Researcher: A binder at this site has to cover oily side chains while satisfying the charges and backbone groups among them, all in competition with water. The target is a monooxygenase from Pseudomonadota, possibly just one domain of it.

Its sequence is: MGKAMSQQSVFQDNKHHVCLELMKGEVADAVLEAIRECNNDVKVSNLPGFLVIEVPDRLEVSAESVCDHLGRSGWVMTDLNEIMAAFAGQIEIYTEQDLVLSRLKV

The starting minibinder, with 63 residues, is: NDYERHYNEKNIKEYFELYEEAAESGDEESVNQMLEVLEEAAKYVEFTPEEQALYDKVLEENQ

Predicted complex (target, then binder):
Amino acid sequence: MGKAMSQQSVFQDNKHHVCLELMKGEVADAVLEAIRECNNDVKVSNLPGFLVIEVPDRLEVSAESVCDHLGRSGWVMTDLNEIMAAFAGQIEIYTEQDLVLSRLKV
Amino acid sequence: NDYERHYNEKNIKEYFELYEEAAESGDEESVNQMLEVLEEAAKYVEFTPEEQALYDKVLEENQ
Repeated sequence: MGKAMSQQSVFQDNKHHVCLELMKGEVADAVLEAIRECNNDVKVSNLPGFLVIEVPDRLEVSAESVCDHLGRSGWVMTDLNEIMAAFAGQIEIYTEQDLVLSRLKV
Repeated sequence: NDYERHYNEKNIKEYFELYEEAAESGDEESVNQMLEVLEEAAKYVEFTPEEQALYDKVLEENQ
């Protein structure tokens, strides 16, 4: 342990977490709020220009919930590609309606 | 591999731009955060020659 780790690391030991990294903006904020509604123990790290969202084991979110938070219709889940910088986990579902990411259960 | 990270290659340049902005502002916390992001990305992404040159410079600056 030679390096200073007094601040929070961007990437905690997350072998049991799924991760979604989004470029900041109104869509990212809406996606985050939608994720918070549908998932427990959501952790958010605010970096310059983007968010790192981590959820234990499984992340679920619907485009309907995102649209509710955006205050408009017409956004579909696959539009997430426009702001998604990275993810960690397996894609279980990724349609216009839903995103589900997961980790292997122990 | 369920522990792998997957990157949208179109956004890699954005990480470097954000690093440079943090470095220019003197925001040490943001620099350290972007350094960690770049180091993690380097484990999974094959950088273009331009990106590799940027990454090499970042590493030199933070030795």

Modeller: The structures and outcomes here are all computed, with effects inferred by comparing predicted interfaces, and nothing is measured. Each step makes replacements in the binder and is judged against the baseline, the best design so far.

Researcher: The first step takes aspartate 2 to phenylalanine, arginine 5 to leucine, glutamate 14 to aspartate and tyrosine 15 to aspartate. On the target, Asp2 grazes Leu104, Arg5 touches Phe11 and forms a salt bridge with Glu21, and Glu14 meets Met23. Tyr15 hydrogen-bonds to Glu21 and rests on Phe50 and Ala85. Does the binder hold on any differently?

Modeller: Yes, it is predicted to lose much of its hold, with no reliable pose. Removing both partners of the target's Glu21 may contribute.

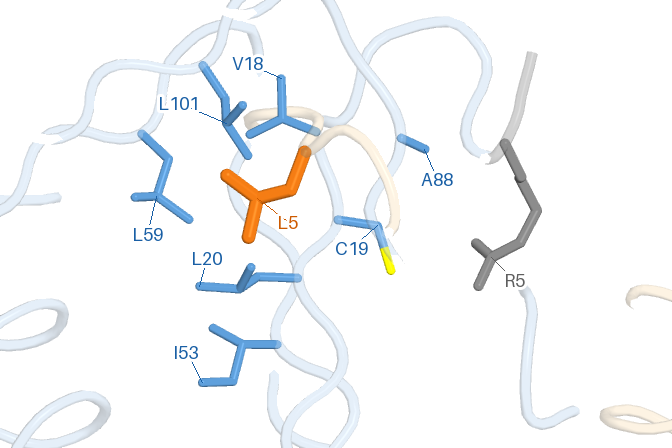
Arginine 5 to leucine, overlaid on the earlier pose, with the old side chain gray, the new one orange and target residues including Cys19, Leu20 and Ala88 blue. Only one of the repeated predictions is pictured each time, with dashes for its possible hydrogen bonds; the discussion ignores those that don't recur across predictions.

Researcher: Next come tyrosine 3 to serine and asparagine 8 to methionine. Tyr3 touches the target's Lys15. Asn8 hydrogen-bonds to the backbone of target Asn81 and Met84, and lies against Ala85, pairing backbones with it. Would this bind less well?

Modeller: Yes, far less well in the prediction, and its placement is uncertain. Methionine lacks asparagine's hydrogen-bonding amide, though either replacement could be responsible.

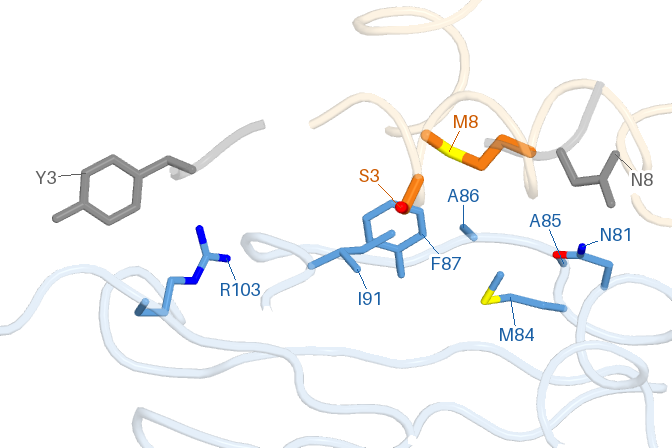
Asparagine 8 to methionine and tyrosine 3 to serine, overlaid on the earlier pose near target Asn81, Met84 and Ala85.

Researcher: What consequence does asparagine 8 to tryptophan have alone, at that same stretch of target backbone?

Modeller: Predicted binding becomes much weaker, and no dependable pose emerges. A bulky ring probably cannot stand in for a small amide reaching toward backbone.

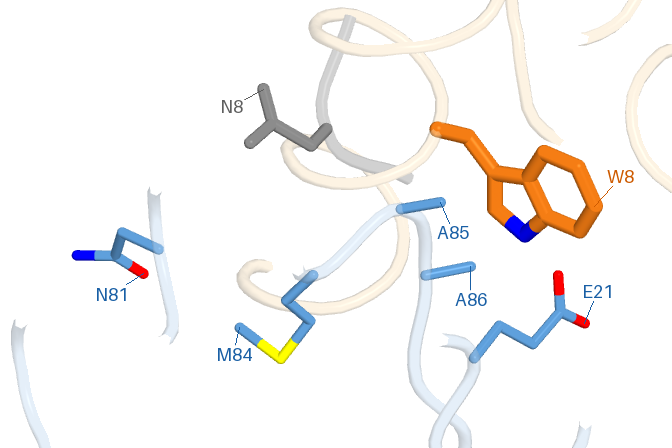
Asparagine 8 to tryptophan, overlaid on the earlier pose near target Asn81, Met84 and Ala85.

Researcher: Combine that replacement with leucine 18 to tyrosine, valine 37 to phenylalanine and glutamate 40 to tryptophan. Leu18 covers the target's Pro48, Gly49 and Phe50, Val37 its Phe11 and Phe50, and Glu40 its Phe11. Help or hurt?

Modeller: It is expected to hurt badly, again without a settled pose. Trp8 does that alone, so the other rings cannot be judged.

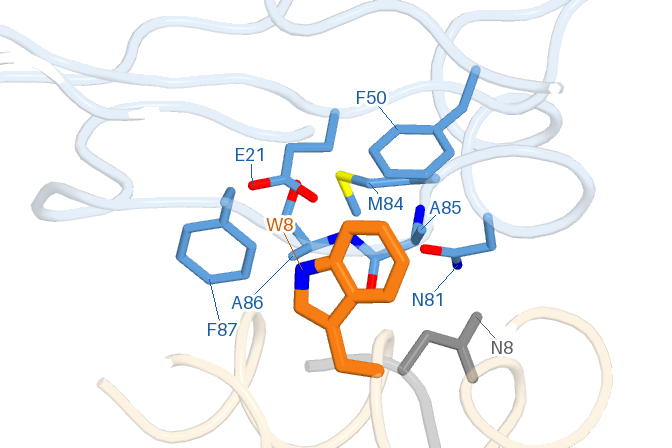
Asparagine 8 to tryptophan, overlaid on the earlier pose with target Phe50, Met84 and Ala85.

Researcher: Take tyrosine 3 to glutamate, tyrosine 7 to isoleucine, glutamate 36 to valine and glutamate 40 to methionine. On the target, Tyr3 touches Lys15, Tyr7 Ala86 and Glu40 Phe11. Glu36 lies along Ser9, Val10 and Phe11, hydrogen-bonding to the serine and the others' backbone. Would this hurt sticking?

Modeller: Yes, it is predicted to hurt severely, leaving the arrangement unclear. Valine cannot make Glu36's side-chain hydrogen bonds, which is one possible cause.

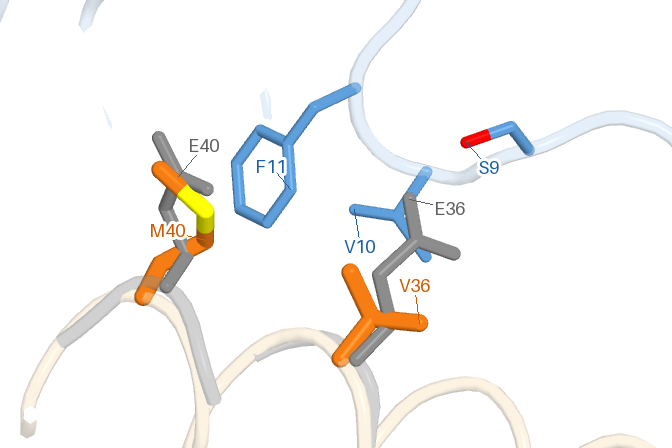
Glutamate 36 to valine and glutamate 40 to methionine, overlaid on the earlier pose beside target Ser9, Val10 and Phe11.

Researcher: Is lysine 10 to leucine with glutamate 36 to methionine likely to be stickier? Lys10 only brushes the target's Asn81 and Glu82, while Glu36 holds that Ser9 loop.

Modeller: No, likely far less sticky, with no trustworthy pose. Methionine has the length but lacks the carboxylate, suggesting that the loop needs a polar partner, though Leu10 may contribute.

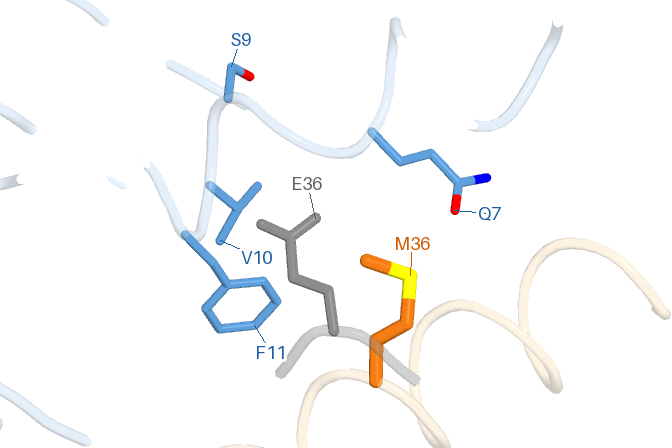
Glutamate 36 to methionine beside target Ser9, Val10 and Phe11.

Researcher: If we swap arginine 5 to glutamine and tyrosine 15 to serine, changing both partners of the target's Glu21, does the hold differ?

Modeller: Yes, the modelled hold drops sharply and the pose is unresolved. Polarity alone seems insufficient, since glutamine has no charge and serine lacks tyrosine's reach and ring.

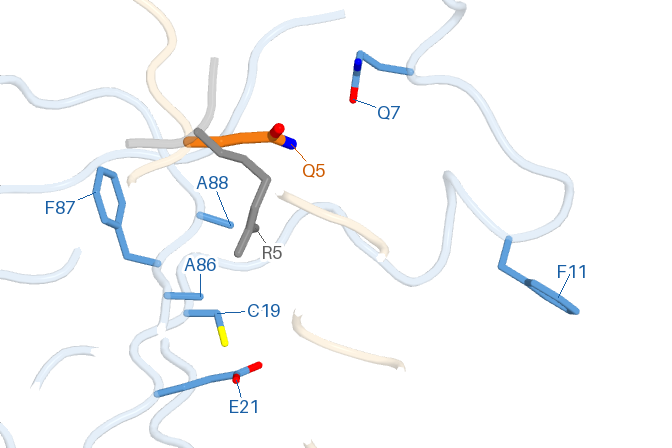
Arginine 5 to glutamine near target Phe11, Cys19 and Glu21.

Researcher: Consider arginine 5 to alanine, tyrosine 7 to isoleucine, asparagine 11 to glutamine and serine 30 to asparagine. On the target, Arg5 meets Phe11 and Glu21, Tyr7 Ala86 and Asn11 Ala85, while Ser30 skims Pro48. Would this bind less well?

Modeller: Yes, much less well by prediction, with no convincing placement. The missing salt bridge is a suspect, but it is not isolated.

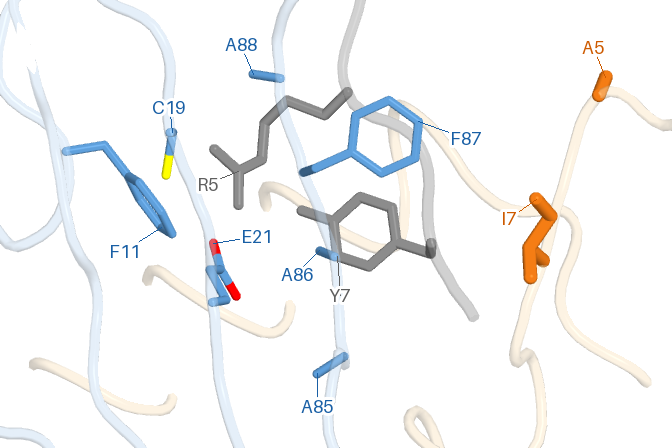
Arginine 5 to alanine and tyrosine 7 to isoleucine, overlaid on the earlier pose near target Phe11, Glu21 and Ala86.

Researcher: What follows from arginine 5 to methionine with glutamate 14 to arginine? Arg5 pairs with the target's Glu21, and Glu14 touches its Met23.

Modeller: Computed binding becomes plainly weaker. Met5 settles against target Cys19, Phe87 and Ala88, and Arg14 against Phe50. The salt bridge disappears, as does Asn8's hydrogen bond to target Met84, and the new packing apparently fails to compensate.

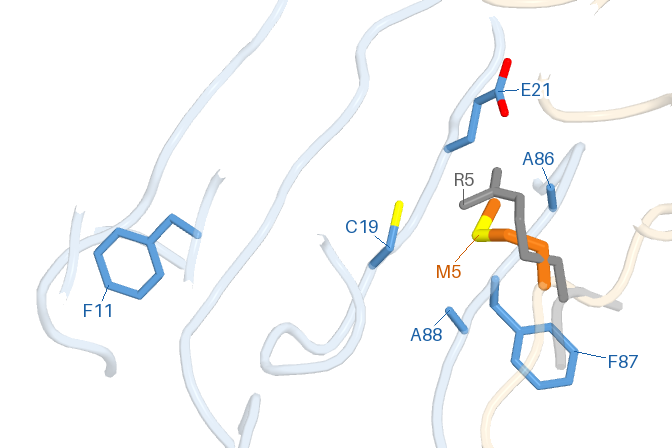
Arginine 5 to methionine among target Cys19, Glu21, Phe87 and Ala88.

Researcher: Would arginine 5 to histidine alone, beside the target's Phe11 and Glu21, help or hurt?

Modeller: It is predicted to hurt greatly, leaving no credible pose. Histidine is shorter and mostly neutral, so the position probably needs reach and positive charge, consistent with every earlier replacement there.

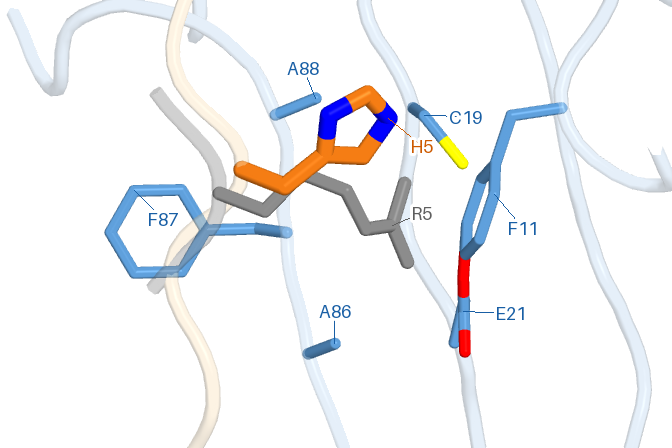
Arginine 5 to histidine near target Phe11, Cys19 and Glu21.

Researcher: Would aspartate 2 to glutamine hurt sticking? Asp2 hardly reaches the target's Leu104.

Modeller: No, likely no real effect. Gln2 rests on Leu104, but small gains elsewhere come with losses, including Met34 and Val37 leaving the target's Phe50. The baseline stays.

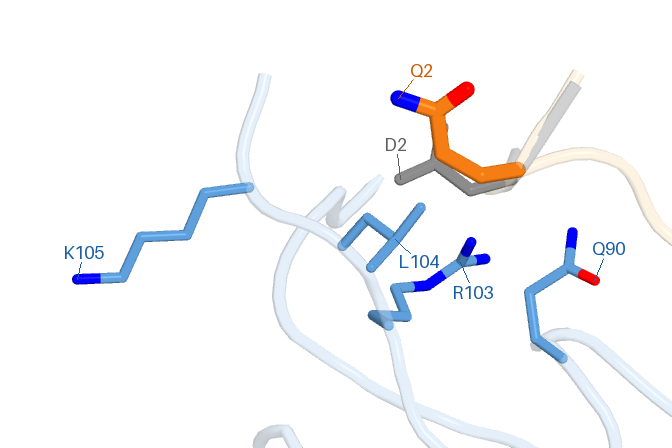
Aspartate 2 to glutamine near target Arg103, Leu104 and Lys105.

Researcher: Is asparagine 11 to lysine likely to be stickier? Asn11 sits against the target's Ala85.

Modeller: Yes, likely stickier, and it becomes the baseline. Lys11 keeps Ala85, adds target Ile83 and hydrogen-bonds to the backbone of Glu82. Its longer chain seems to provide packing while delivering an amine to a backbone oxygen. Tyr3 also picks up the target's Arg103.

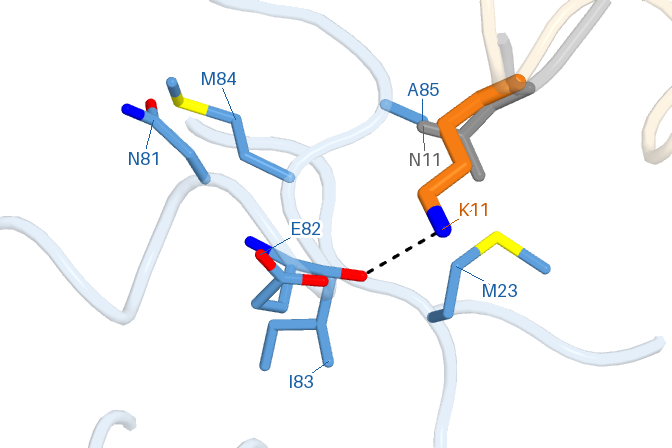
Asparagine 11 to lysine beside target Glu82, Ile83 and Ala85.

Researcher: Now swap arginine 5 to phenylalanine, glutamate 14 to aspartate, glutamate 36 to valine and valine 37 to leucine. On the target, these touch Phe11 and Glu21, Met23, the Ser9 loop, and Phe11 and Phe50, respectively. Any difference in hold?

Modeller: Yes, a large predicted loss, with the pose in doubt. Giving up the polar contacts of both Arg5 and Glu36 could explain it.

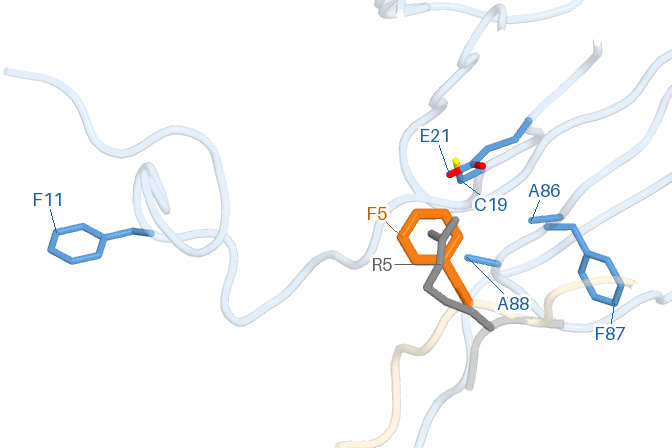
Arginine 5 to phenylalanine near target Phe11, Glu21 and Phe87.

Researcher: Take tyrosine 3 to lysine, arginine 5 to leucine, glutamate 14 to aspartate and glutamate 40 to leucine. Tyr3 touches target Lys15 and Arg103, Arg5 Phe11 and Glu21, Glu14 Met23, and Glu40 Phe11. Would this bind less well?

Modeller: Yes, it is expected to bind far less well and cannot be placed reliably. A new positive charge at position 3 does not rescue this combination lacking Arg5.

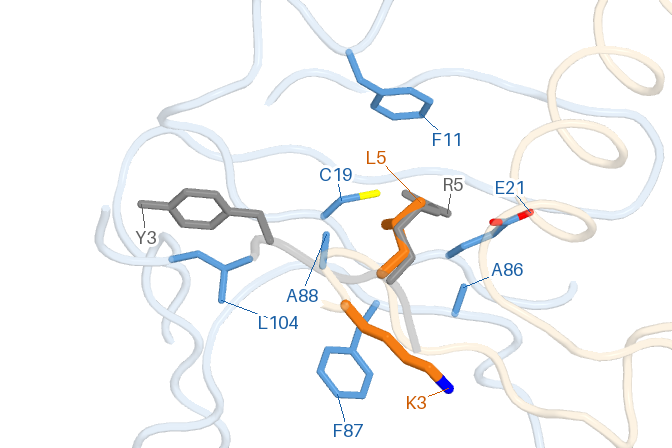
Arginine 5 to leucine and tyrosine 3 to lysine with target Phe11, Glu21 and Leu104.

Researcher: What consequence do histidine 6 to isoleucine and asparagine 8 to leucine have? His6 lies against the target's Phe87 and pairs with its backbone, while Asn8 bonds to target Asn81, Met84 and Ala85.

Modeller: Predicted binding becomes far weaker, without a secure pose. Earlier results cast suspicion on losing Asn8, but this pair cannot separate the two.

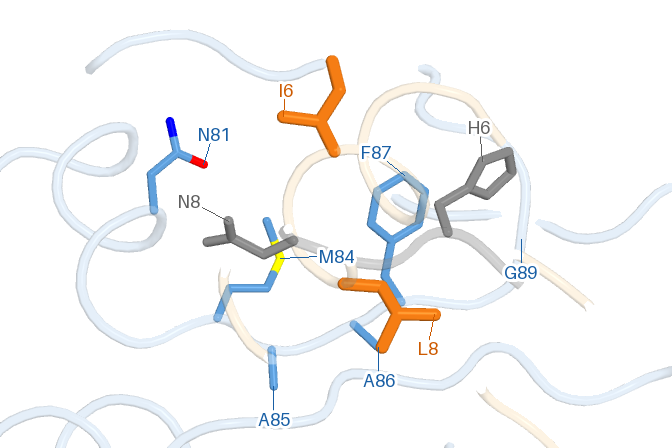
Asparagine 8 to leucine and histidine 6 to isoleucine, overlaid on the earlier pose along target Met84, Ala85 and Phe87.

Researcher: Would glutamate 9 to proline with leucine 18 to valine help or hurt? Glu9 has no lasting target contact, and Leu18 covers the target's Pro48, Gly49 and Phe50.

Modeller: They are predicted to help, and both join the baseline. Pro9 stays clear of the target, and Val18 keeps Pro48 and Phe50. Lys11 gains target Met23, and Val37 trades Phe50 for Leu47. Proline may stiffen the loop, or valine may let the helices settle closer, but neither is tested alone.

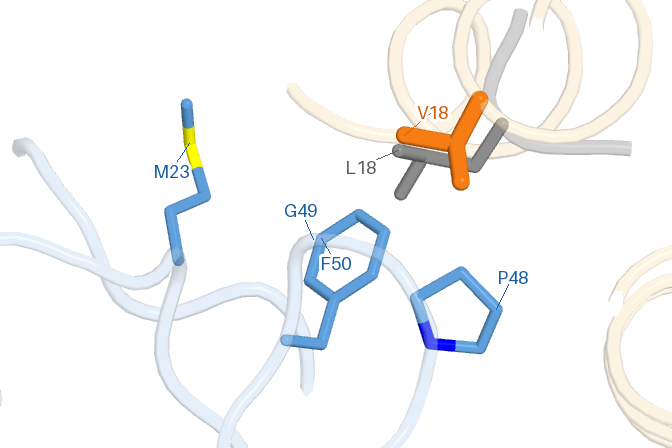
Leucine 18 to valine beside target Pro48, Gly49 and Phe50.

Researcher: Would histidine 6 to isoleucine with tyrosine 44 to lysine hurt sticking? His6 pairs with the target's Phe87, and Tyr44 makes no consistent contact.

Modeller: No, likely no real effect, so neither is kept. Ile6 preserves the packing and backbone hydrogen bond, which needs no particular side chain, and Lys44 stays off the target. That points further toward Leu8 as the earlier problem.

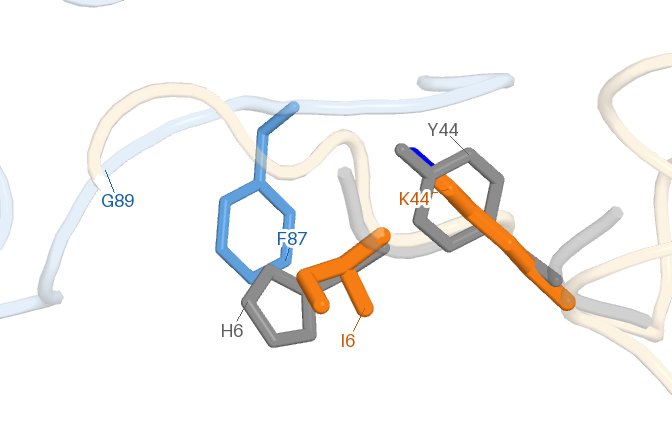
Histidine 6 to isoleucine and tyrosine 44 to lysine, with target Phe87 and Gly89.

Researcher: Consider aspartate 2 to arginine, tyrosine 3 to proline, histidine 6 to isoleucine and glutamate 14 to proline. In this baseline, Asp2 and Tyr3 have no stable target contact, His6 meets target Phe87, and Glu14 touches Met23 and Phe50. Likely stickier?

Modeller: Yes, likely stickier, and all four enter the baseline. Arg2 reaches target Leu104, Pro3 stays clear, and Ile6 and Pro14 keep their predecessors' partners. Arg5 adds target Cys19 and Ala86, and Glu4 gains Phe11, although Asn8 lets go of Asn81 and Val18 of Phe50. The prolines may steady the binding shape, but the credit cannot be divided.

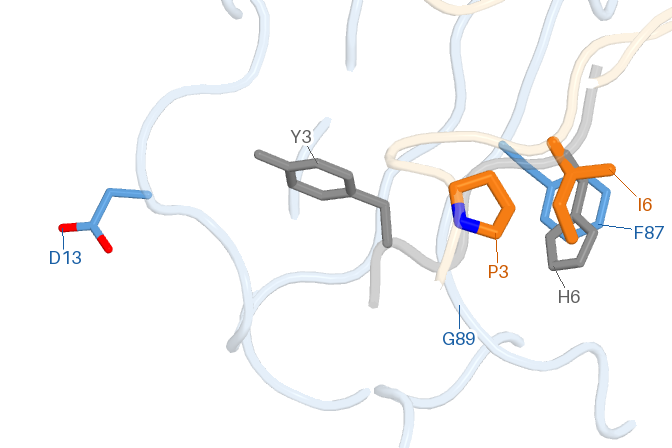
Histidine 6 to isoleucine and tyrosine 3 to proline, with target Asp13, Phe87 and Gly89.

Researcher: If we swap asparagine 8 to leucine alone, does the hold change? Asn8 now hydrogen-bonds to the backbone of target Met84 and pairs with Ala85.

Modeller: Yes, the predicted hold falls greatly. Leu8 retains the backbone pairing and nestles against target Met84, Ala85 and Phe87, while Arg5 gains a salt bridge to Glu54. Yet the hydrogen bond to Met84 is gone. Leucine is close to asparagine in size, so the missing amide is the likely cause, as it could be with methionine and tryptophan.

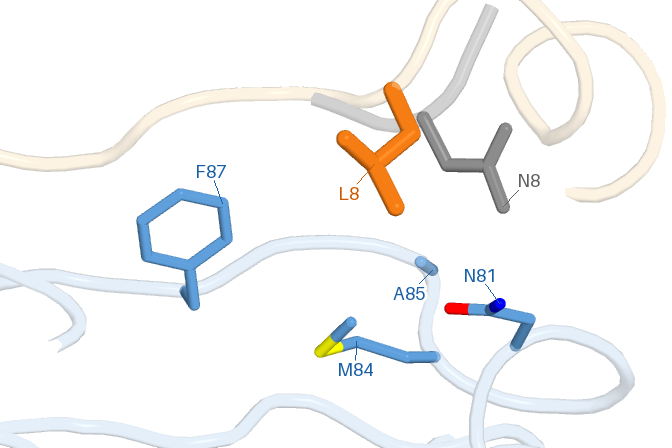
Asparagine 8 to leucine against target Met84, Ala85 and Phe87.

Researcher: Which design comes out best overall?

Modeller: The one carrying Arg2, Pro3, Ile6, Pro9, Lys11, Pro14 and Val18. It is predicted to bind far better than the start, with a confidently modelled interface.

Its sequence is: NRPERIYNPKKIKPYFEVYEEAAESGDEESVNQMLEVLEEAAKYVEFTPEEQALYDKVLEENQ

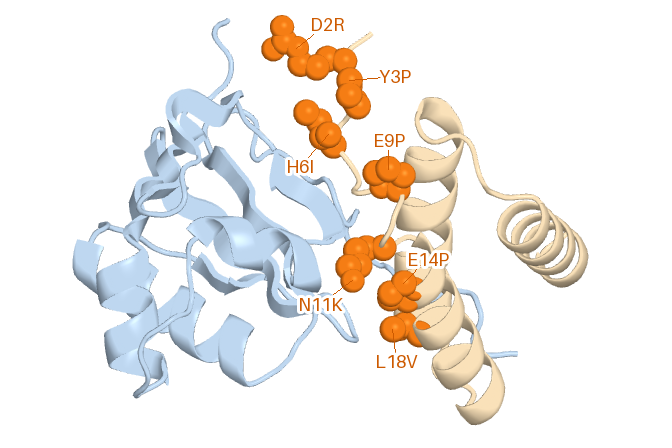
The final complex, with the target pale blue, the binder pale orange and side chains that differ from the start as orange spheres.

Researcher: What does this target want from a binder?

Modeller: The predictions favor a loop that pairs with the target's backbone at Ala85 and Phe87, with precise polar side chains around it. These are Asn8's small amide for the Met84 backbone, Arg5's long positive chain for Glu21, and Lys11's amine for the Glu82 backbone. Binder position 6 accepts histidine or isoleucine.

They also favor keeping Tyr15 against target Glu21 and Phe50, and Glu36 on the Ser9 loop, though neither is changed alone. Moderate nonpolar groups, such as Pro14, Val18, Met34 and Val37, cover the target's Met23, Val10, Leu47, Pro48 and Phe50, and the prolines may add useful rigidity. Above all, the predictions argue against trading the binder's polar anchors for oily or bulky side chains, even when that adds packing.